User: The target is the T9SS type A sorting domain-containing protein from Aquiflexum lacus, perhaps just one domain of it. The binder is a 65-residue minibinder.
Target sequence: REITMYRELPPGEILIYPNPGREESNILVQLSGPGKVEIRIFDATGRLVYEEKEKQEGSFVRNLDLRGLSAGMYQVIVNSGNEVMTGRLVKEE
Starting binder sequence: MRRFKLDVGEYSSDYYVIVVQYDGRVLIYFTSNPRIVEKLREYAGREYTEEELEDILEKVLEEVQ

Backbone model:
Amino acid sequence: REITMYRELPPGEILIYPNPGREESNILVQLSGPGKVEIRIFDATGRLVYEEKEKQEGSFVRNLDLRGLSAGMYQVIVNSGNEVMTGRLVKEE
Amino acid sequence: MRRFKLDVGEYSSDYYVIVVQYDGRVLIYFTSNPRIVEKLREYAGREYTEEELEDILEKVLEEVQ
């Protein structure tokens, strides 16, 4: 009983951990299909603070360096063409 | 056939996450025991068969008792 099932991450969803994060966090993405994936992160004022694009399929993990970001709330948006996945990231001091 | 991937990491202040990816599915498990994560990290980043993964988990759970 040392390990507990939390859940299955369905296609079309993301998981951000740790959240809150301090120096780094990860975005786990479960795509519904292969495609060109765009990851954008916006701060609380709507300003873009992170952007990348790459081809992906299935599930993958992206490590984020948070050390340059102010503490606060961020919106993570992952767009793969046919679907948009969103999540909220909280950065702590 | 090796189709299982294992990753581990921090989830929150009190919990660690174990991520198992296989055959288009993503399963997420929690543990509050850092020793389990420490041992599992040795196996992260590689692909395994189902039997190999089961053996790894059994071995790790025995070692941290």
How does the starting design sit?

Model: Three binder strands and two helices face the target. Strand 3 does much of the work: the backbones of Val26, Ile28 and Phe30 hydrogen-bond with the backbones of the target's Leu9, Tyr6 and Arg7, and Thr4. Around them, Leu27 and Tyr29 cover the target's Met5, and Arg25 forms a salt bridge with its Glu8. On strand 2, Gln21 hydrogen-bonds to the target's Ser59. Ile18, Ile36 and Leu61 gather at its Ile3, while Tyr11 on strand 1 lies against Leu15 and Tyr17. These structures, and every ranking that follows, come from computation; none is a laboratory measurement.

User: Take valine 26 to phenylalanine and leucine 27 to threonine on strand 3, with leucine 61 to valine on helix 2. What happens?

Model: The modelled interface deteriorates plainly, so the starting design remains the running best. Phe26 keeps its backbone bond to the target's Leu9 and spreads onto Ser59, Phe60 and Val61, but Thr27 gives up Met5 and Glu8 for Tyr6. Val61 loses Leu61's hold on Glu2 and Ile3, probably because it is shorter. The three effects can't be separated.

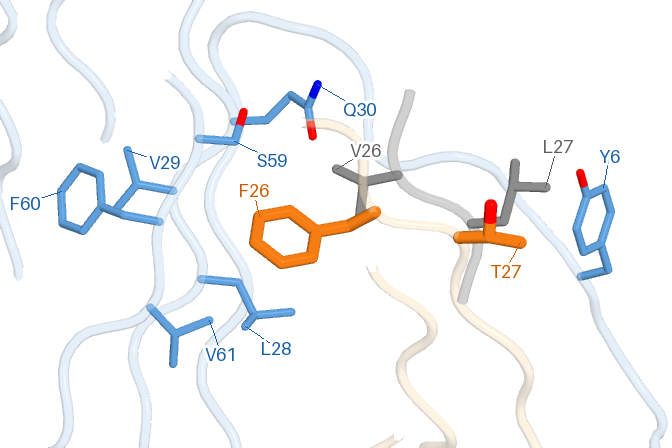
Valine 26 to phenylalanine and leucine 27 to threonine, with the old side chains gray, the new ones orange and target residues including Leu28, Phe60 and Val61 blue. Throughout, dashed lines are the polar contacts of just the one model drawn; the text counts only contacts that most of the models share.

User: On the same starting design, what about glutamate 10 to proline on strand 1 and isoleucine 28 to leucine on strand 3?

Model: The modelled interface holds about level, and neither replacement is carried forward. Pro10 still touches the target's Pro18, as Glu10 did. Leu28 keeps a backbone bond to Arg7 but loses the one to Tyr6, and its side chain moves from Tyr6 to Arg7 and Leu9 while staying on Leu15. Leucine and isoleucine are equally greasy and similar in size, which may be why so little changes.

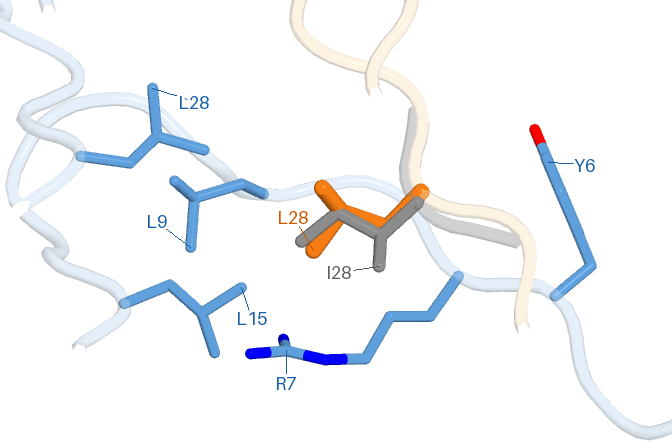
Isoleucine 28 to leucine, beside the target's Tyr6, Arg7, Leu9 and Leu15.

User: Now tyrosine 29 to lysine and phenylalanine 30 to alanine, neighbors on strand 3?

Model: Here the modelled interface deteriorates sharply, and the starting design stands. Tyr29 had covered the target's Ile3, Thr4 and Met5, and Phe30 its Tyr6. The prediction no longer places the complex reliably, so there are no new contacts to read. A likely reason is that a charged chain and a very small one replace two large aromatic ones.

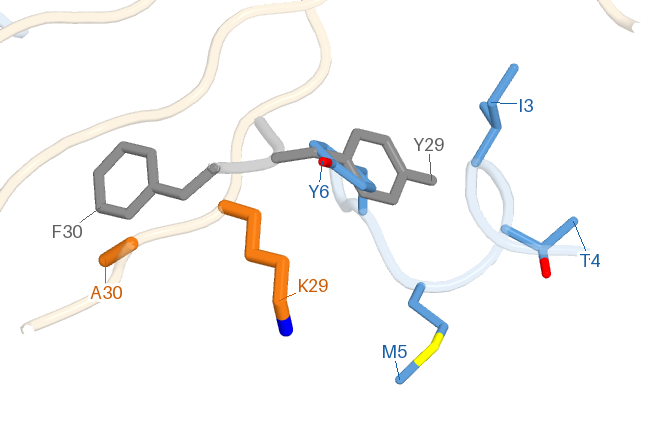
Tyrosine 29 to lysine and phenylalanine 30 to alanine, near the target's Ile3, Thr4, Met5 and Tyr6.

User: Suppose alanine stays at 30 but comes with glutamine 21 to glycine on strand 2 and leucine 61 to tyrosine on helix 2?

Model: Again the modelled interface deteriorates sharply, with no dependable placement, and nothing is kept. Gly21 has no side chain to replace Gln21's hydrogen bonds to the target's Ser59, and Ala30 offers far less surface to Tyr6 than Phe30 did. Leu61 had rested on Glu2 and Ile3. Lost surface at 30 is a plausible contributor, though its share is unknown.

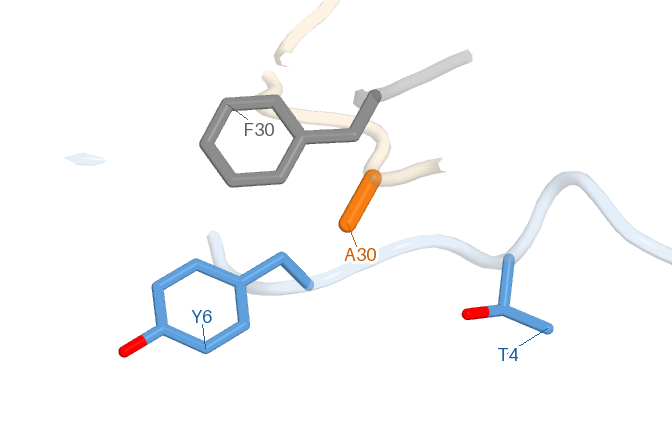
Phenylalanine 30 to alanine, facing the target's Thr4 and Tyr6.

User: A gentler pair, then: valine 20 to isoleucine on strand 2 and tyrosine 29 to phenylalanine on strand 3?

Model: The modelled interface still deteriorates sharply, leaving the running best unchanged. Residue 20 makes no steady target contact in either form. Phe29 keeps only Ile3, where Tyr29 also covered Thr4 and Met5, and elsewhere Tyr11 lets go of the target's Tyr17 and Asn19. Phenylalanine differs from tyrosine only by a hydroxyl, so these contacts don't fully explain so large a drop.

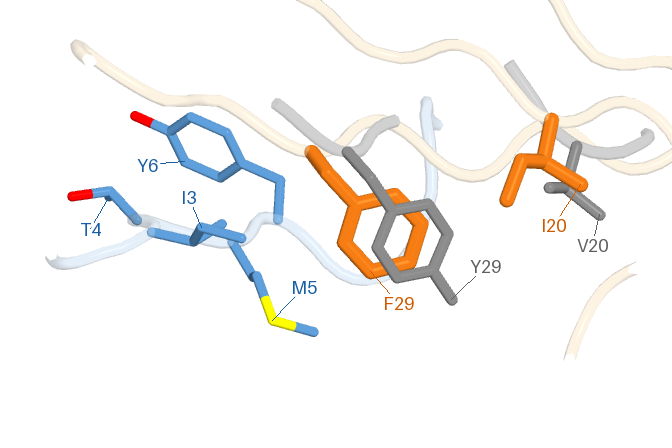
Valine 20 to isoleucine and tyrosine 29 to phenylalanine, with the target's Ile3, Thr4, Met5 and Tyr6.

User: What if phenylalanine returns at 26, this time with leucine 27 to histidine?

Model: The modelled interface deteriorates plainly, and the starting design stays in front. Phe26 again reaches the target's Phe60 and Val61, and its backbone adds a bond to Gln30. His27 hydrogen-bonds to Tyr6 and keeps Glu8 but leaves Met5. Strand 1 loosens, with Glu10 losing Pro18 and Tyr11 losing Tyr17 and Asn19. Perhaps the bulk of Phe26 shifts the binder.

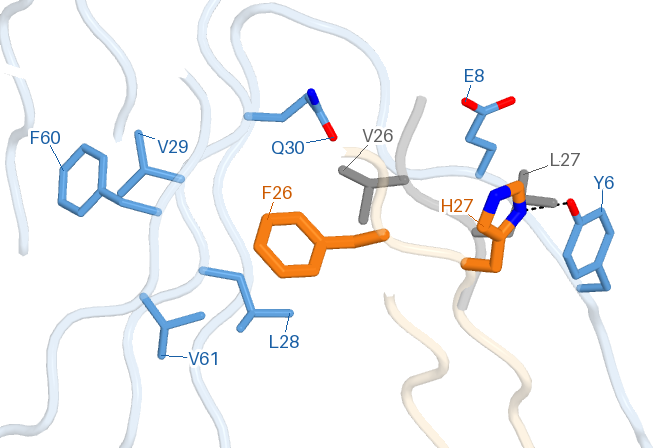
Valine 26 to phenylalanine and leucine 27 to histidine, by the target's Tyr6, Glu8, Phe60 and Val61.

User: And histidine 27 alongside arginine 25 to histidine, both on strand 3?

Model: This design's modelled interface also deteriorates plainly, so neither histidine is kept. His25 retains a hydrogen bond to the target's Glu8 but not the salt bridge made by Arg25, while His27 trades Met5 for Tyr6. Histidine's weaker positive charge is a reasonable explanation for the loss at 25, though not necessarily for the whole result.

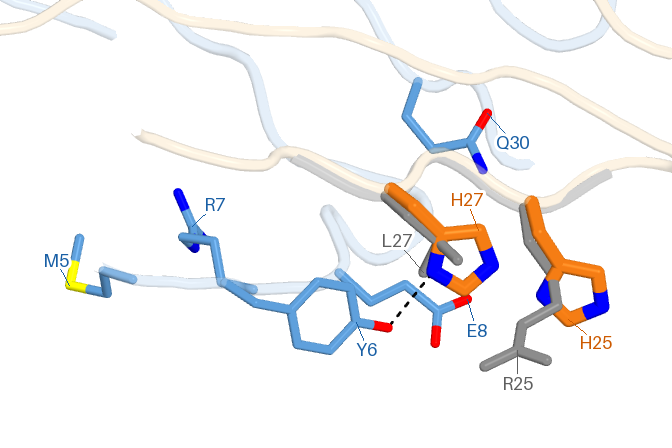
Arginine 25 to histidine and leucine 27 to histidine, around the target's Met5, Tyr6 and Glu8.

User: Consider leucine 27 to isoleucine, isoleucine 28 to valine, and asparagine 33 to arginine in the loop after strand 3.

Model: The modelled interface deteriorates sharply, and the complex can't be placed with confidence. The starting design carries on. Leu27 had covered the target's Met5 and Glu8, Ile28 its Tyr6 and Leu15, and Asn33 only grazed Glu2. Valine is smaller than isoleucine and may fill the space by Leu15 less well, but the trio hides which replacement matters most.

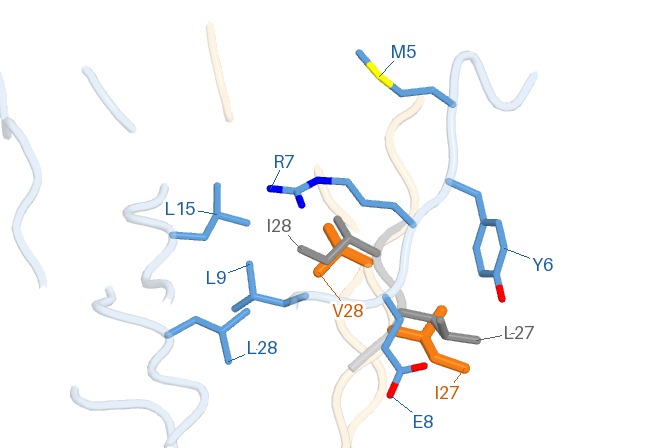
Leucine 27 to isoleucine and isoleucine 28 to valine, near the target's Met5, Tyr6, Glu8 and Leu15.

User: Isoleucine 27 again, now with isoleucine 18 to serine on strand 2?

Model: Once more the modelled interface deteriorates sharply, without a trustworthy pose, and the running best is unchanged. Ile18 had rested on the target's Ile3, a greasy partner that small, polar serine probably suits poorly. At 27, the original leucine's contacts were with Met5 and Glu8.

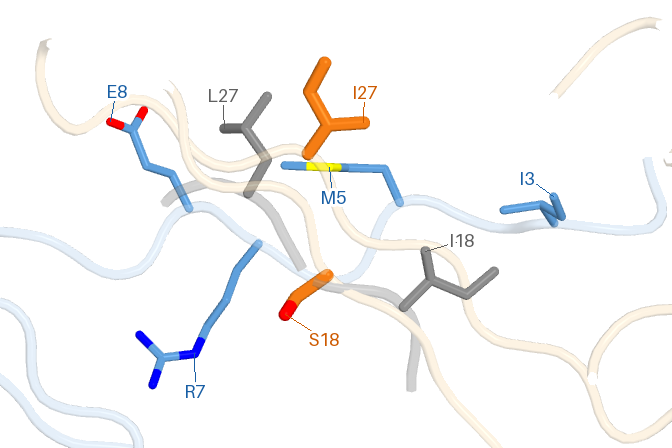
Isoleucine 18 to serine and leucine 27 to isoleucine, laid onto the earlier design's pose beside the target's Ile3, Met5 and Glu8.

User: How about glutamate 10 to aspartate on strand 1 with phenylalanine 30 to leucine on strand 3?

Model: The modelled interface improves plainly, and both replacements are carried forward in a new running best. Asp10 still touches the target's Pro18, and Leu30 keeps both the backbone bond to Thr4 and the packing against Tyr6. The visible gain is at Tyr11, which now packs against Tyr6 and hydrogen-bonds to it. The slimmer Leu30 may make room for that, though the pair was only tried together.

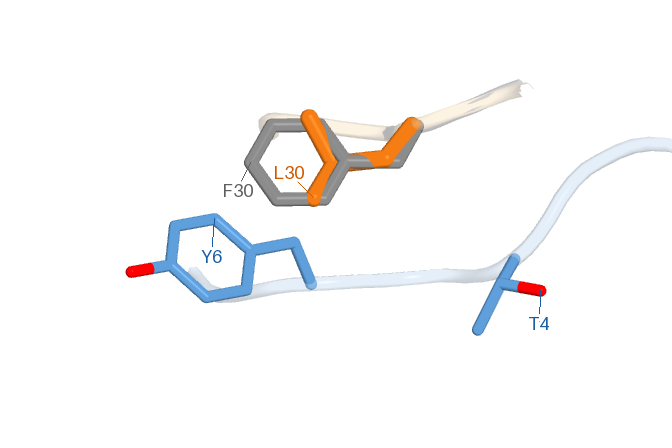
Phenylalanine 30 to leucine, against the target's Thr4 and Tyr6.

User: Building on that, what do glutamine 21 to leucine, valine 26 to alanine and isoleucine 28 to leucine do?

Model: The modelled interface improves plainly again, and all three join the running best. Leu21 exchanges Gln21's hydrogen bond to the target's Ser59 for packing on Ser59 and Phe60, a swap that plausibly suits a greasy patch. Ala26 keeps its backbone bond to Leu9 and lies on Leu28 and Gln30. Leu28 keeps its backbone bonds to Tyr6 and Arg7 and its place on Leu15. Tyr11 loses Leu15 and Asn19, so the gain isn't free, and no single replacement can claim it.

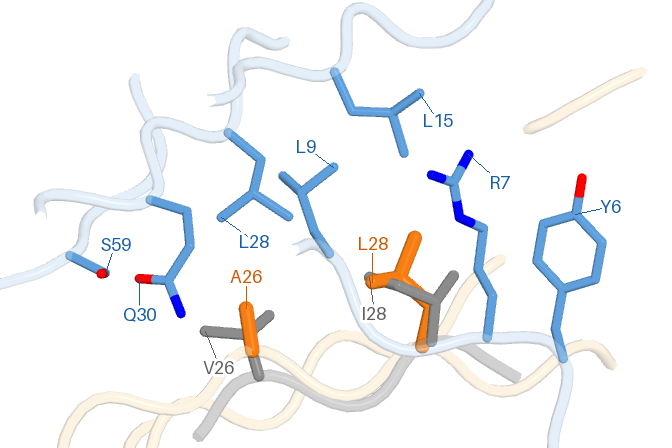
Valine 26 to alanine and isoleucine 28 to leucine, among the target's Tyr6, Leu9, Leu15, Leu28 and Gln30.

User: From this new running best, try leucine 30 to tyrosine, plus aspartate 55 to asparagine on helix 2?

Model: The modelled interface deteriorates sharply, so Leu30 and Asp55 stay. Tyr30 gains a backbone bond to the target's Met5 and packs there, but leaves Tyr6, and Tyr11 loses both its packing and its hydrogen bond at Tyr6. The larger ring may crowd that spot. Residue 55 has no steady target contact before or after.

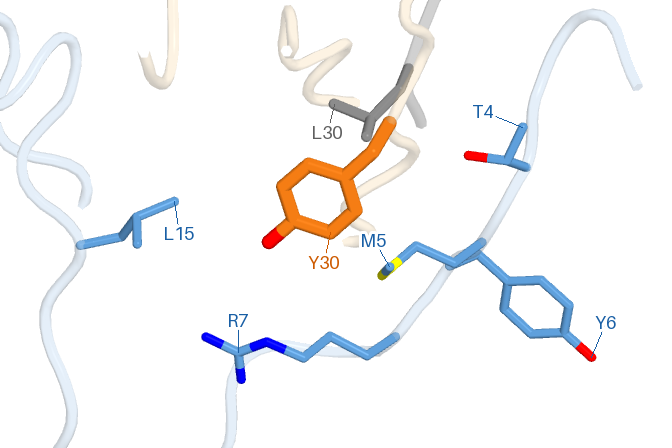
Leucine 30 to tyrosine, close to the target's Thr4, Met5, Tyr6 and Arg7.

User: What about aspartate 7 to serine on strand 1 and isoleucine 18 to arginine on strand 2?

Model: The modelled interface deteriorates sharply, and no reliable placement emerges. Both original residues remain. Asp7 had touched the target's Val61 and Ile18 its Ile3. Placing a long, charged arginine against greasy Ile3 is the likelier problem, but the two replacements aren't separated.

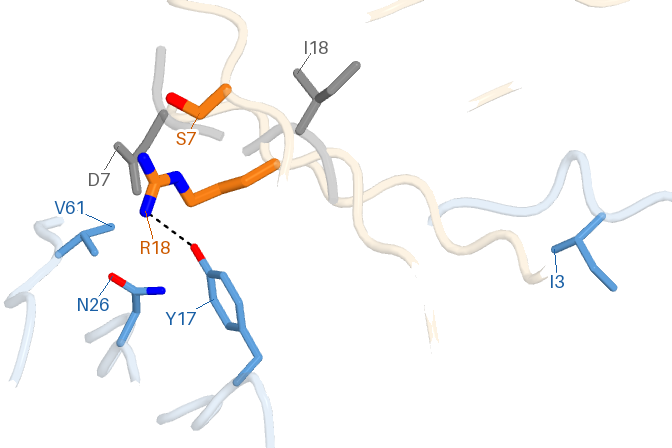
Aspartate 7 to serine and isoleucine 18 to arginine, near the target's Ile3, Tyr17 and Val61.

User: Does tyrosine 30 fare differently beside aspartate 10 to proline?

Model: No: the modelled interface deteriorates sharply, and the running best holds. Pro10 keeps the touch on the target's Pro18, and Tyr30 keeps both its backbone bond to Thr4 and its packing on Tyr6. Yet Tyr11 again loses Tyr6, and Asp7 loses Val61. Crowding by the larger Tyr30 would fit this too.

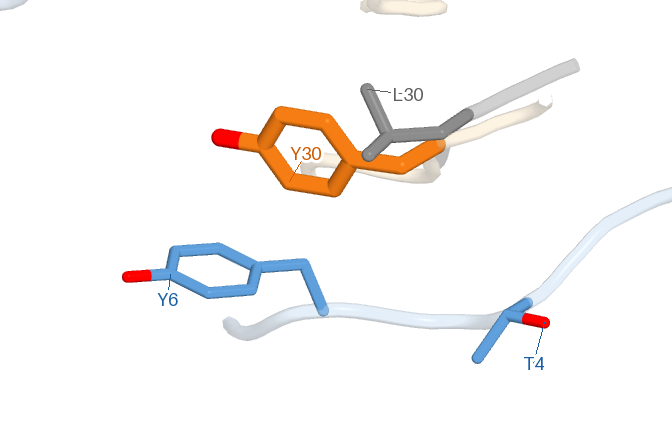
Leucine 30 to tyrosine, alongside the target's Thr4 and Tyr6.

User: And tyrosine 30 with serine 13 to proline, in the loop between strands 1 and 2?

Model: The modelled interface deteriorates sharply here as well, and neither replacement is adopted. Residue 13 makes no steady target contact in either form. Tyr30 keeps the backbone bond to the target's Thr4 but not Leu30's packing on Tyr6, and Tyr11's contacts with Tyr6 vanish. The added size at 30 remains a plausible cause.

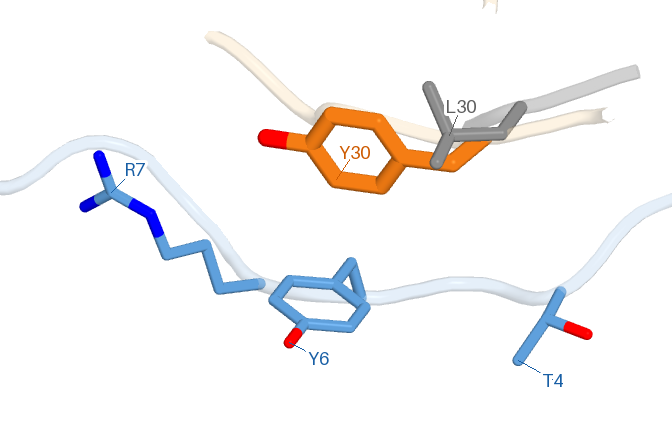
Leucine 30 to tyrosine, next to the target's Thr4, Tyr6 and Arg7.

User: Leave leucine at 30. What of aspartate 10 to proline, asparagine 33 to lysine in the loop, and isoleucine 36 to leucine on helix 1?

Model: The modelled interface deteriorates plainly, so all three are dropped. Pro10 still meets the target's Pro18. Asn33 had hydrogen-bonded to Glu2, whereas Lys33 only grazes it, and Leu36 keeps Ile3 but not Glu2. Lysine's charge is opposite to Glu2's, yet it evidently doesn't make up for the lost contacts.

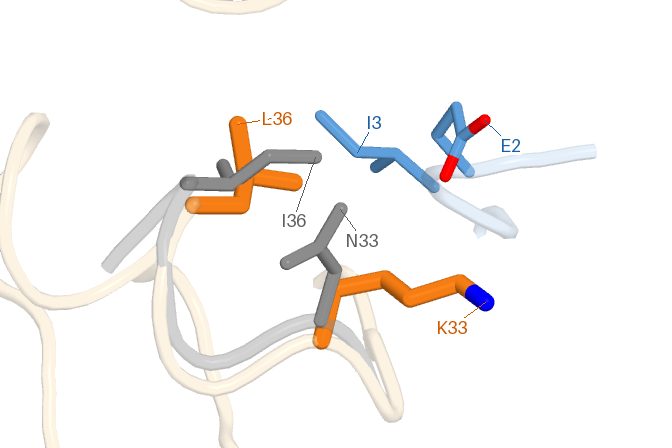
Asparagine 33 to lysine and isoleucine 36 to leucine, at the target's Glu2 and Ile3.

User: Would leucine 36 do better with tyrosine 29 to leucine on strand 3 and glutamate 47 to serine in a loop?

Model: It doesn't: the modelled interface deteriorates sharply, and the running best is untouched. Leu29 reaches the target's Ile3 and Tyr6 but gives up Thr4 and Met5, perhaps because it lacks tyrosine's broad ring. Leu36 barely meets Glu2 and Ile3, and Tyr11 loses Tyr6. Residue 47 has no steady target contact in either form.

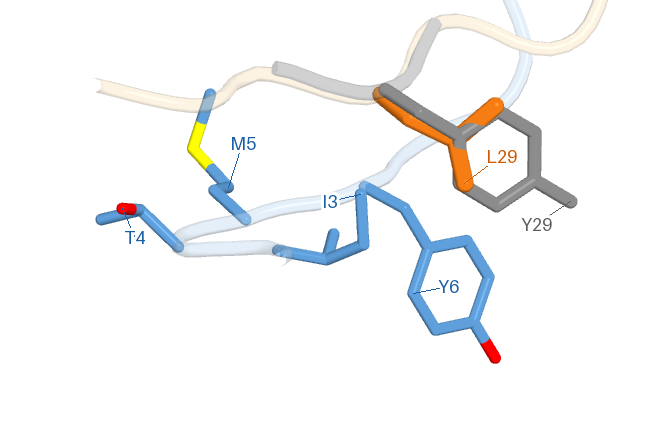
Tyrosine 29 to leucine, over the target's Ile3, Thr4, Met5 and Tyr6.

User: What about two large aromatics, leucine 21 to tryptophan on strand 2 and alanine 26 to tyrosine on strand 3?

Model: The modelled interface deteriorates sharply, and the complex loses any confident placement. Leu21 and Ala26 stay. Leu21 had packed on the target's Ser59 and Phe60, and Ala26 on Leu28 and Gln30. Two much bulkier side chains may simply not fit there, though which one does more harm is unknown.

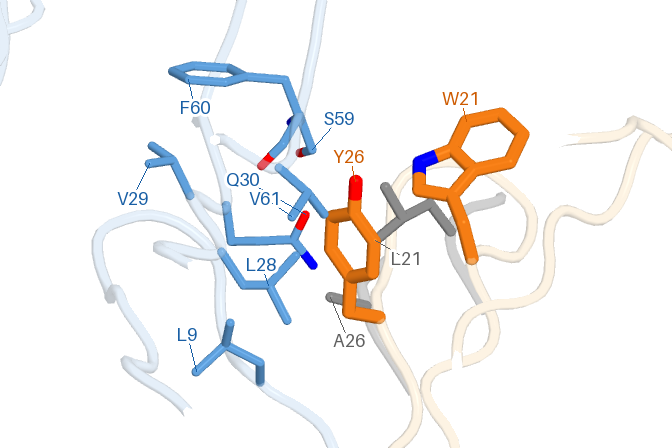
Leucine 21 to tryptophan and alanine 26 to tyrosine, near the target's Leu28, Gln30, Ser59 and Phe60.

User: Finally for tyrosine 30, combine it with glycine 9 to aspartate on strand 1 and leucine at 36?

Model: The modelled interface deteriorates plainly, and none of the three is kept. There are real gains: Asp9 packs on the target's Tyr17 and hydrogen-bonds to Asn26, and Tyr30 hydrogen-bonds to Arg7. Against them, Tyr30 moves from Tyr6 to Met5, Tyr11 loses Tyr6, and Leu36 loses Ile3. New polar contacts apparently don't repay the lost packing.

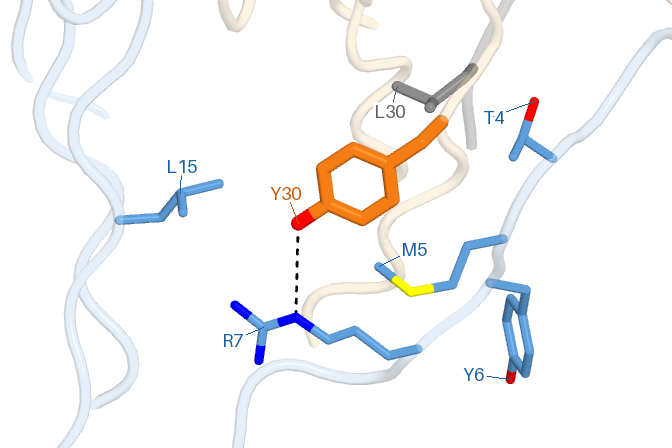
Leucine 30 to tyrosine, beside the target's Thr4, Met5, Tyr6 and Arg7.

User: Which design stands best overall?

Model: The one carrying Asp10, Leu21, Ala26, Leu28 and Leu30. Its modelled interface improves greatly on the starting design's, though whether it binds in reality is unknown.
Final binder sequence: MRRFKLDVGDYSSDYYVIVVLYDGRALLYLTSNPRIVEKLREYAGREYTEEELEDILEKVLEEVQ

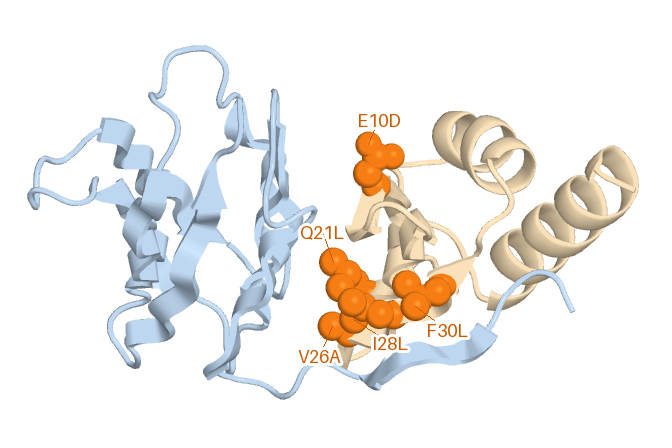
The whole final complex, with the target pale blue, the binder pale orange and the side chains that differ from the start shown as orange spheres.

User: So what does this target want from a binder?

Model: The predictions favor a strand laid along the target's Thr4 to Leu9, with side chains sized to each neighbor. Nearly every lesson keeps some doubt, because replacements always came in groups.

At 30, they favor leucine against Tyr6. Alanine appears only in failing designs, and tyrosine falls short in four different combinations, each time with Tyr11 losing Tyr6. At 29, tyrosine over Ile3, Thr4 and Met5 is worth keeping; lysine, phenylalanine and leucine all accompany sharp declines. At 28, leucine is tolerated and belongs to the best design. At 27, leucine on Met5 and Glu8 outlasts threonine, histidine and isoleucine. At 26, small alanine fits the best design, while phenylalanine and tyrosine accompany losses. At 25, arginine matches Glu8's negative charge.

Beside that strand, a mid-sized greasy residue at 21 suits Ser59 and Phe60; glycine and tryptophan appear only in declining designs. Around Ile3, keep isoleucine at 18 and 36 and leucine at 61, and avoid serine or arginine at 18. Asn33 is the better-supported partner for Glu2. Position 10 is more forgiving: glutamate, aspartate and proline all touch Pro18, though only aspartate features in an improvement.

Above all, be wary of adding bulk at 26 or 30, or polarity at Ile3, and don't count a new contact as a gain until you've seen what it displaces.